# Substitutions in a nanobody directed at a FliG C-terminal domain

A helical glutamate, contacted by four residues of the starting nanobody, marked the site studied here. The target was a FliG C-terminal domain-containing protein from Parcubacteria group bacterium Gr01-1014_8; FliG is part of the bacterial flagellar motor switch. All structures and binding outcomes were computed, and no affinity was measured.

Target sequence: MDPQQLMAQGREMLVKELNLAHLTEEEQDQILDGLGEVLLRRVLLKMLELMPESERENFGKLFAAQDAEGMQAVVVKYIPNANDVIKAELRAGIDEHKRLVGEAVARDAASAPTP

Starting nanobody: QVQLQESGGGLVQAGGSLRLSCAASGNTDSIDSIGWYRQAPGKERELVASIRLDGSTYYADSVKGRFTISRDNAKNTVYLQMNSLKPEDTAVYYCAAIQIPPSRSGKRPSEIDFYWGQGTQVTVSS

Predicted starting complex, target first:
């Protein structure tokens, strides 16, 4: 699965998992744009951790060049179960995001006492 | 620039425990992941566990349920608690960090940065 397919699956999973259908599109977009980047970075970290360390520099250059096909080729070559890993990482990232959102809300309430 | 310093390795009998520490210094606020790799004699280096900026963790199947990674943000230190150690856990353990620049703006991103510690020996005797 290429990174663009991952982003689309992540958005659909997020809308369902977070029960965002009752929010305005603007509110949904703000939440999902930020989280989409977090999920993409999470998947990138996993791929970097699983590939041979000697391939990391080249992968980083492909990322900087926004060469999605090149990045996918490295992933396919060195991570044979990559689709399963990506799906699991996305699911784990959504679960962790829900926990962190709860912590951030609590922290903001404590840090910004009323008026 | 990030510097990583490992400590806490040593010799322990099978079934025992050790806690490794990785003290990070420098530009630690932008680290996306700190993790532990290990390299046993004659083997390739492998990822053991990692903890990300958002607090999420990863464990290799060989250590799940026995190892716990955690982070103390006040001390900029990541810990690997290793319980129920086995002789096959014998290796040099390395702390490693990854920094991924943001790509959200569509601007040409900087390269991904990788950092390694010097390693600490863990020896588990039978």
């Amino acid at each position: 699965m290429d990174p663009q397919q991952l982003m689309a699956q992540g958005r659909e999973m997020l809308v369902k998992e977070l029960n965002l259908a009752h929010l305005t599109e603007e509110e949904q977009d703000q939440i999902l744009d930020g989280l989409g980047e977090v999920l993409l970075r999470r998947v990138l970290l996993k791929m970097l951790e699983l590939m041979p360390e000697s391939e990391r520099e080249n992968f980083g250059k492909l990322f900087a060049a926004q060469d999605a096909e090149g990045m996918q080729a490295v992933v396919v070559k060195y991570i044979p179960n990559a689709n399963d890993v990506i799906k699991a990482e996305l699911r784990a990232g959504i679960d962790e995001h829900k926990r962190l959102v709860g912590e951030a809300v609590a922290r903001d309430a404590a840090s910004a006492p009323t008026p | 620039q990030v510097q990583l310093q490992e400590s806490g390795g040593g010799l322990v009998q099978a079934g025992g425990s050790l806690r490794l520490s990785c003290a990070a210094s420098g530009n630690t606020d932008s680290i996306d992941s700190i993790g532990w790799y290990r390299q046993a004699p004659g083997k390739e280096r492998e990822l053991v566990a990692s903890i990300r900026l958002d607090g999420s963790t990863y464990y290799a199947d060989s250590v799940k349920g026995r190892f716990t990674i955690s982070r103390d943000n006040a001390k900029n230190t990541v810990y690997l608690q290793m319980n129920s150690l086995k002789p096959e856990d014998t290796a040099v353990y390395y702390c490693a960090a990854i920094q991924i620049p943001p790509s959200r703006s569509g601007k040409r991103p900087s390269e991904i940065d990788f950092y390694w510690g010097q390693g600490t020996q863990v020896t588990v005797s039978s």

Residues were numbered sequentially along each chain, not by an antibody scheme. The glutamate, target E49, met binder S33, L47, S50 and R52. Beside it, CDR3 covered a hydrophobic patch formed by target L44, L45, L48 and F63. Each mutant was made from, and compared with, the best design so far, termed the reference.

## D32W

With D32W in CDR1, the binder was predicted to bind the target less well. D32 had formed a salt bridge with target R41 and rested against target L45. Tryptophan removed the charge and added bulk, either of which could explain why the mutant had no reliable pose.

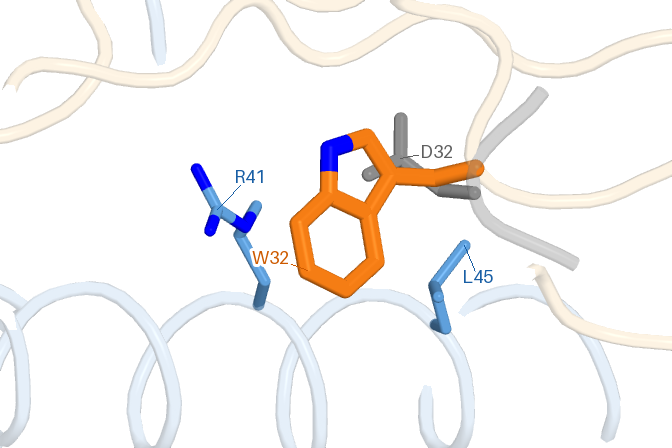
D32W near target R41 and L45, with the old side chain gray, the new one orange and target residues blue. Throughout, dashed lines are the polar contacts of just the one model drawn; the description keeps to bonds found in a majority of the models.

## P109L

The P109L variant was predicted to associate less readily than the reference. This CDR3 proline had lain against target A64. Leucine reached target F63 instead, while binder P101 and I112 lost their packing on that ring. The proline may have held the loop in a shape that suited the patch.

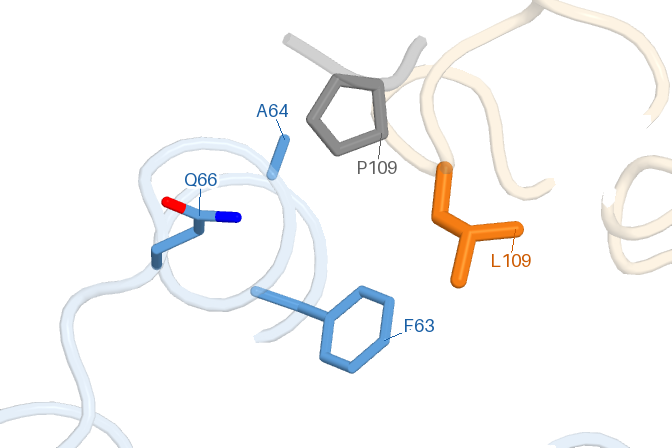
P109L with target F63, A64 and Q66.

## S33K and S50R

Following S33K in CDR1 and S50R in CDR2, predicted binding was severely impaired. Both serines had hydrogen-bonded to target E49, and S33 had also touched target L45. Despite charges complementary to the glutamate, the mutant could not be placed with confidence. The long side chains probably lacked room, although their effects were not separated.

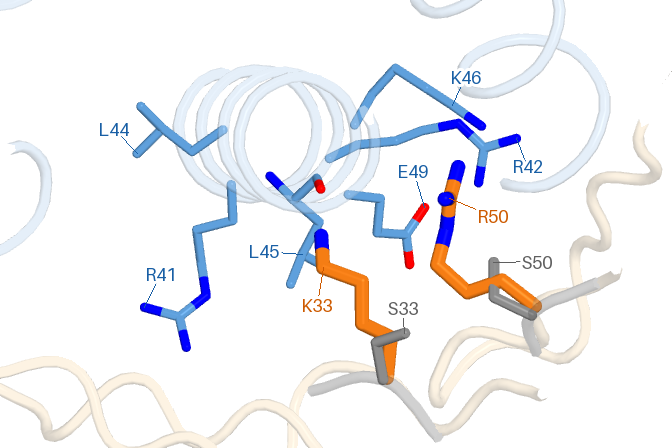
S33K and S50R laid onto the earlier pose, with target residues including L45, K46 and E49.

## Y58F and S110Y

The variant carrying Y58F in CDR2 and S110Y in CDR3 was a stronger predicted binder and became the reference. Y58 had only grazed target K46 and L50, whereas F58 packed against target E49. Position 110 remained marginal to target F63 and A64, and framework Y37 gained contact with target E53. Losing the hydroxyl may have let the ring at 58 settle closer, but neither substitution could be credited alone.

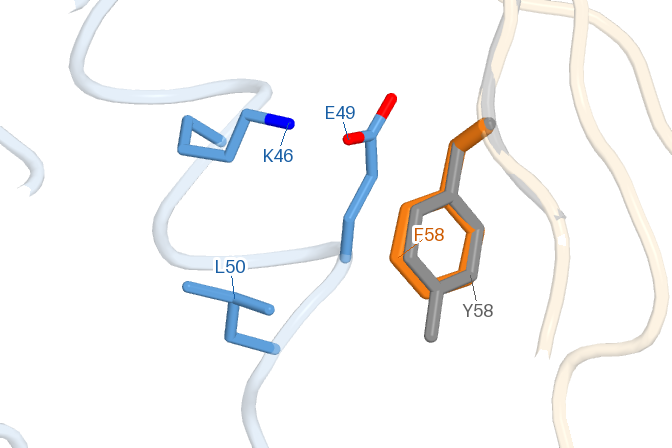
Y58F with target K46, E49 and L50, the old binder laid onto the new pose.

## S33T

Within the binder, S33T sharply decreased predicted affinity. In the new reference, S33 made only faint contact with target L45 and E49, yet threonine left no dependable pose. Because threonine keeps the hydroxyl and adds just a methyl group, the result suggested a tight space limit.

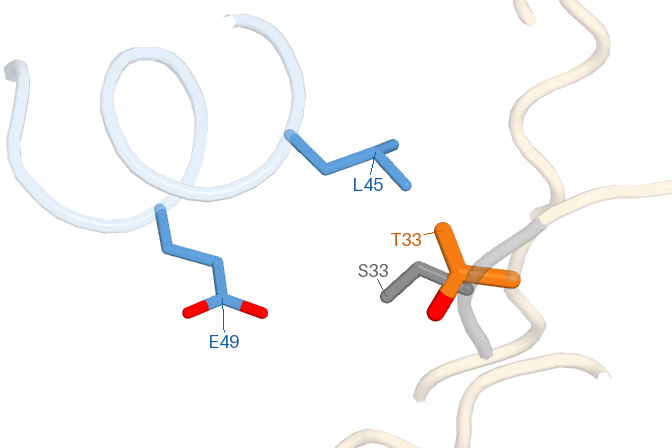
S33T beside target L45 and E49.

## E111G

When CDR3 underwent E111G, the complex was predicted to form more readily, and this mutant became the reference. The glutamate had brushed target A64, and the glycine only brushed target F63. Nearby, however, binder R108 gained packing on target F63 and a hydrogen bond to its backbone, and binder P109 reached target E37. Added flexibility or the loss of a negative charge may have let the loop reseat.

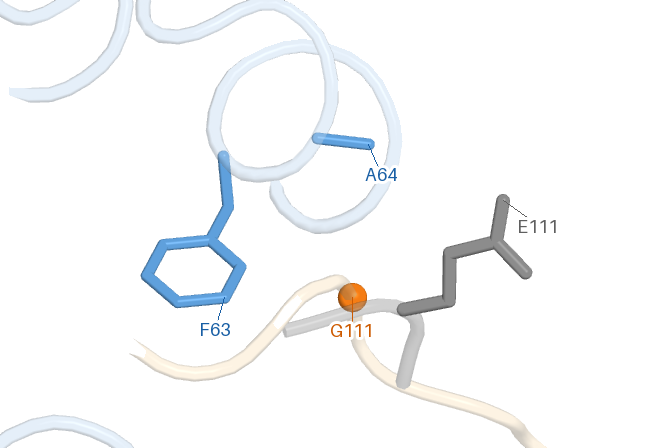
E111G near target F63 and A64.

## P102L and S103R

With P102L and S103R in CDR3, the binder was expected to bind about equally well, and the reference was retained. P102 had skimmed target E37 and R41; leucine packed against both, plus target L40 and F63. Arginine lost the hydrogen bonds from S103 to target E37, and binder R108 left target F63. Gains and losses may have cancelled.

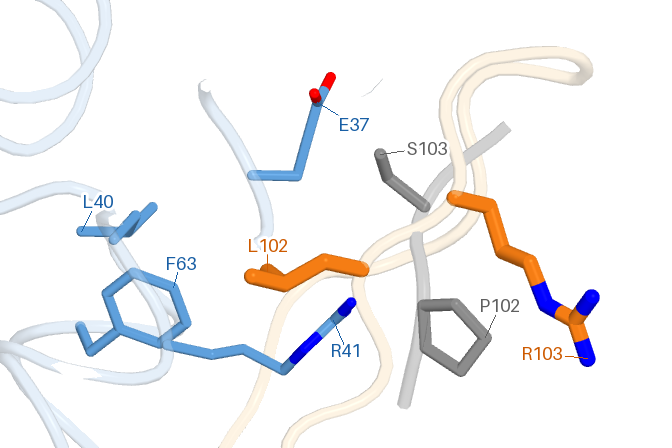
P102L and S103R with target E37, L40, R41 and F63.

## L53S

The L53S variant associated about as readily as the reference in the prediction and was not kept. Neither side chain at this CDR2 position made lasting contact with the target, consistent with its tolerating a smaller, polar residue.

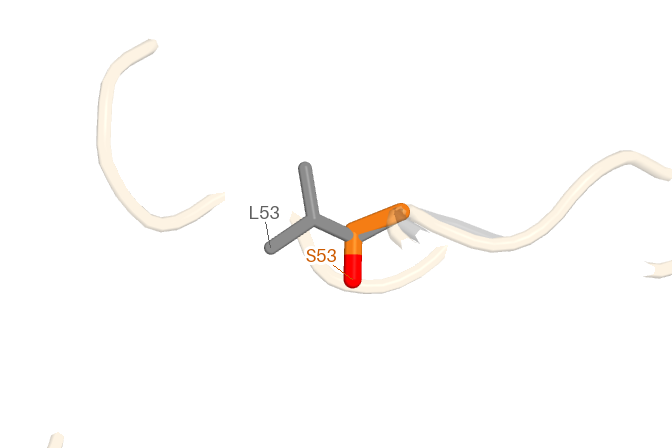
L53S, with no target residue close enough to be drawn.

## I34T

Following I34T, modelled binding was essentially unchanged, and the reference stood. Although adjacent to binder S33 in CDR1, position 34 did not engage the target as either isoleucine or threonine.

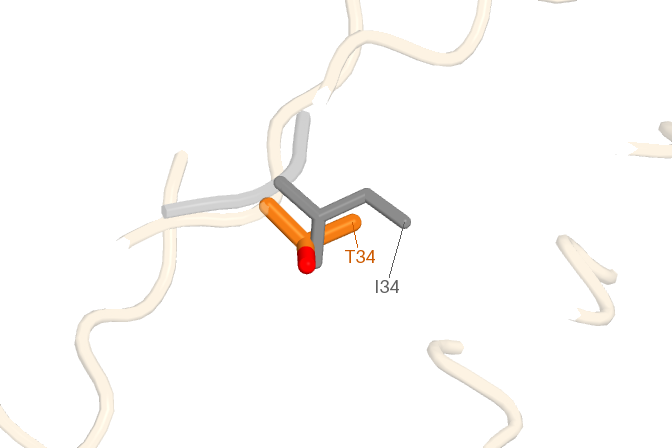
I34T, with no target residue near enough to show.

## D32W and S33I

The variant with D32W and S33I was a much weaker predicted binder. D32 had paired with target R41, and S33 had lightly touched target L45; the mutant had no credible pose. D32W had already been unfavorable alone, so the share due to isoleucine was uncertain, though the result fitted a lack of room at 33.

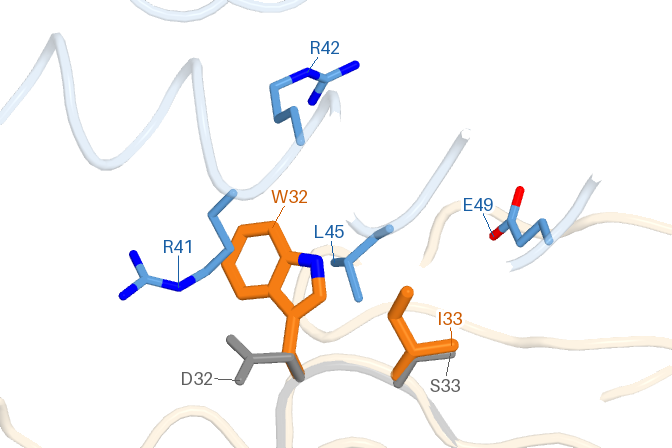
D32W and S33I laid onto the earlier pose, with target R41, R42, L45 and E49.

## S56I and S103R

Together, S56I and S103R did not appreciably alter predicted affinity and were not carried forward. S56 in CDR2 had no stable contact, and isoleucine just reached target R42. R103 kept the backbone hydrogen bond to target E37 and replaced the serine's other hydrogen bond with a salt bridge. Binder Y110 engaged target Q4, F63 and Q66, but binder R108 left target F63 and binder P109 left target E37, an apparently even exchange.

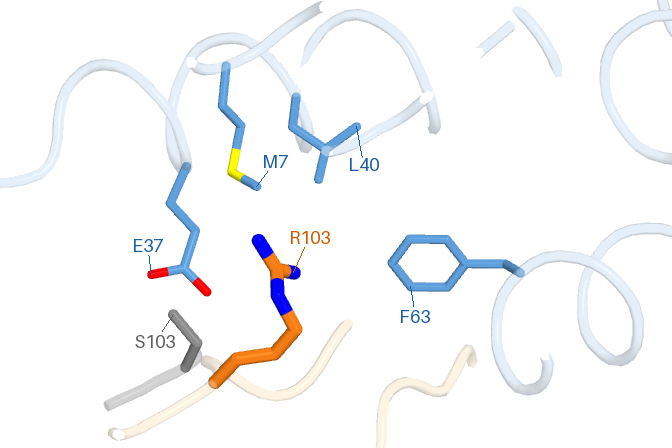
S103R with target M7, E37, L40 and F63.

## S103R

When the binder underwent S103R alone, the complex was predicted to form about as readily, leaving the reference in place. Arginine retained the backbone hydrogen bond to target E37 and packed against it without a salt bridge. Binder Y110 again replaced R108 at target F63, and binder I100 lost its backbone hydrogen bond to target R41. CDR3 seemed to have several comparable arrangements, so R108's contacts alone were unlikely to explain the E111G gain.

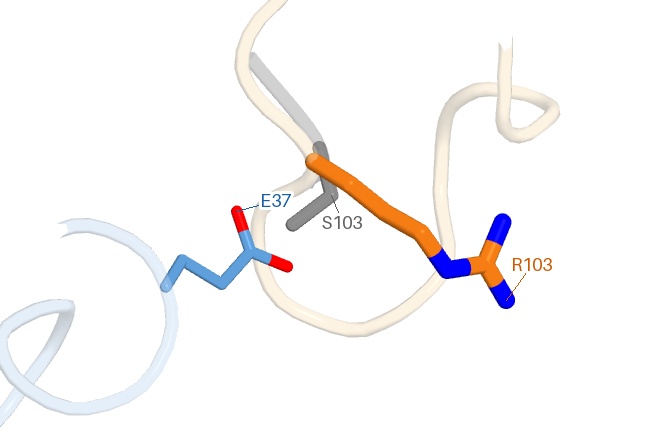
S103R beside target E37.

## P109K and Y110S

With P109K and the reversion Y110S, the binder was predicted to bind less well. P109 had packed against target E37 and F63, whereas lysine scarcely reached target A64. Position 110 stayed peripheral, and binder R108 lost its hydrogen bond to the target F63 backbone. The result agreed with a shaping role for the proline, although the reversion may have contributed.

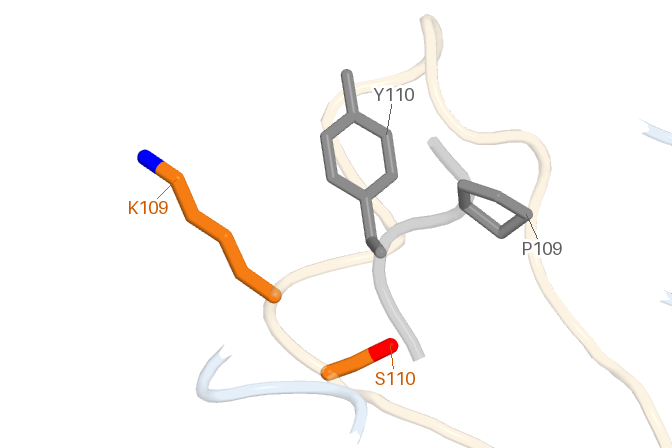
P109K and Y110S, the old binder laid onto the new pose, with no target residue close enough to be drawn.

## I100T

The I100T variant was computed to associate less readily than the reference. This CDR3 isoleucine had packed against target R41, L44 and L45. Threonine kept the backbone hydrogen bond to target R41 and added another, but gave up the packing. Binder D32 lost its salt bridge, and binder S103 and R108 lost hydrogen bonds. New contacts, including a salt bridge from binder K107 to target D33, apparently could not replace hydrophobic cover of the leucines.

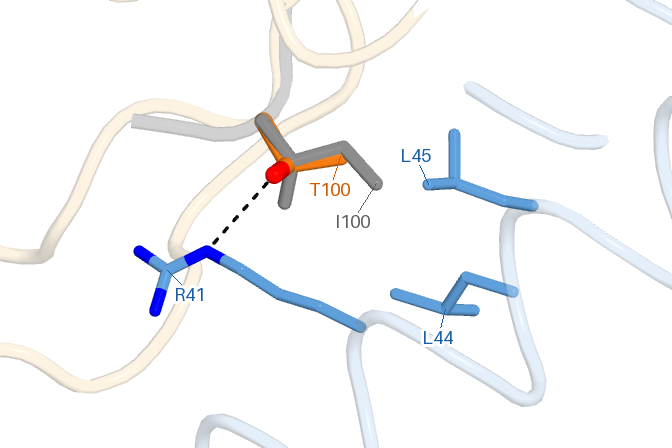
I100T with target R41, L44 and L45.

## K107Q

Following K107Q, the complex showed about the same predicted binding, and the substitution was not adopted. Lysine and glutamine both made only glancing contact with target M7 and E37, suggesting that this CDR3 charge contributed little.

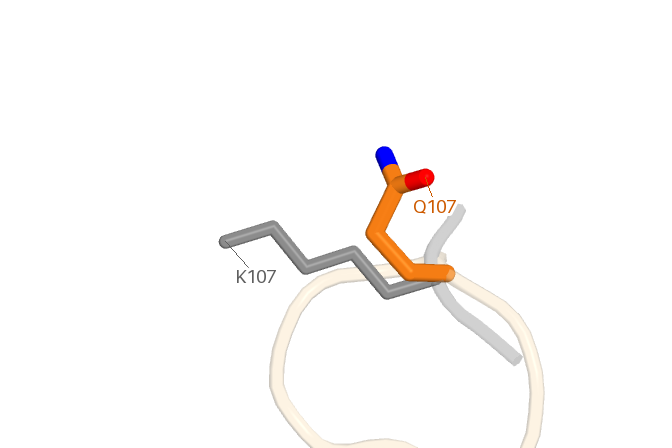
K107Q, with no target residue within drawing range.

## S56I and P102L

The variant with S56I and P102L was no different from the reference in predicted binding and was set aside. I56 again grazed target R42, and L102 turned a faint contact with target R41 into packing. This may have been offset as binder S103 and R108 lost hydrogen bonds and framework R45 left target E53.

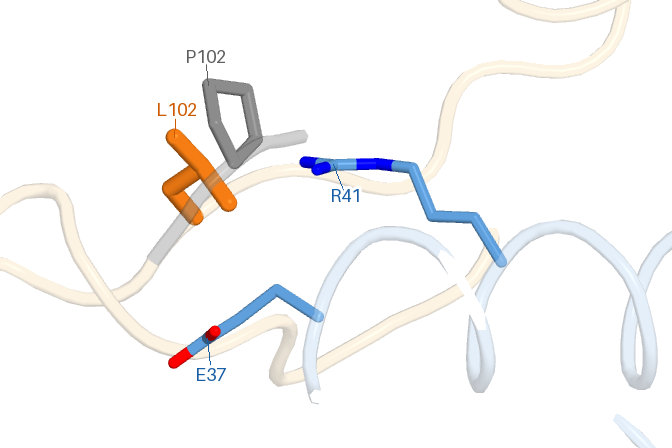
P102L with target E37 and R41.

## S50P and F58V

In CDR2, S50P and F58V together greatly decreased predicted affinity. Proline touched target E49 but could not donate the serine's hydrogen bond, and valine hardly reached the glutamate that F58 had packed against. Binder R45 and R108 also lost contacts. Weaker engagement of target E49 or a backbone distorted by proline could have been responsible; the substitutions were not tested separately.

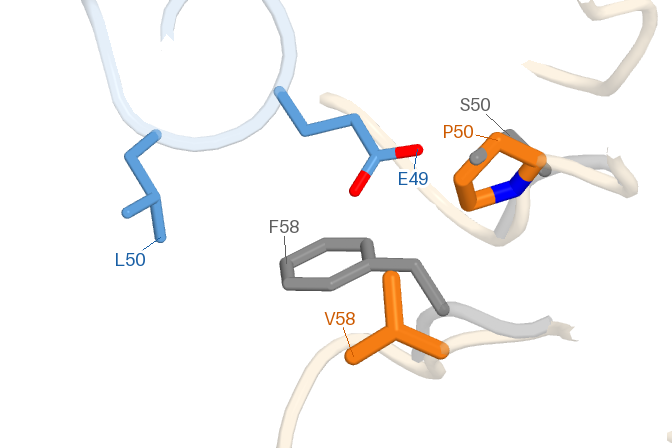
S50P and F58V with target E49 and L50.

## What the predictions favored

The best design carried Y58F, S110Y and E111G. It was predicted to bind far better than the starting nanobody, with a moderately confident interface.

Final nanobody: QVQLQESGGGLVQAGGSLRLSCAASGNTDSIDSIGWYRQAPGKERELVASIRLDGSTFYADSVKGRFTISRDNAKNTVYLQMNSLKPEDTAVYYCAAIQIPPSRSGKRPYGIDFYWGQGTQVTVSS

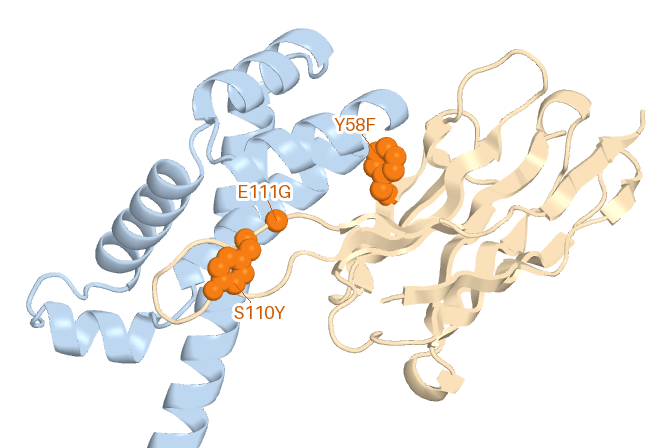
The whole final complex, target pale blue and binder pale orange, with side chains that differ from the start as orange spheres.

The predictions favored hydrophobic side chains over target L44, L45, L48 and F63, supplied by binder I98, I100, I112 and F114, although only I100 was tested. They also favored proline at binder position 109 and glycine over glutamate at 111.

Around this patch, the preferred design matched the target's polar groups. Binder D32 paired with target R41, while target E49 received a hydrogen bond from binder S50 and packing from binder F58. Binder R52 bridged to target E49 and E89 despite lying near the positive target R42 and K46, binder D54 paired with target R42, and framework Y37 bonded to target R56; these three were never varied.

The tested substitutions at binder positions 34, 53, 56, 102, 103 and 107 made little predicted difference. The predictions argued against anything larger than serine at 33, tryptophan at 32, a polar residue at 100, replacement of P109 and, from paired substitutions only, arginine or proline at 50 and valine at 58.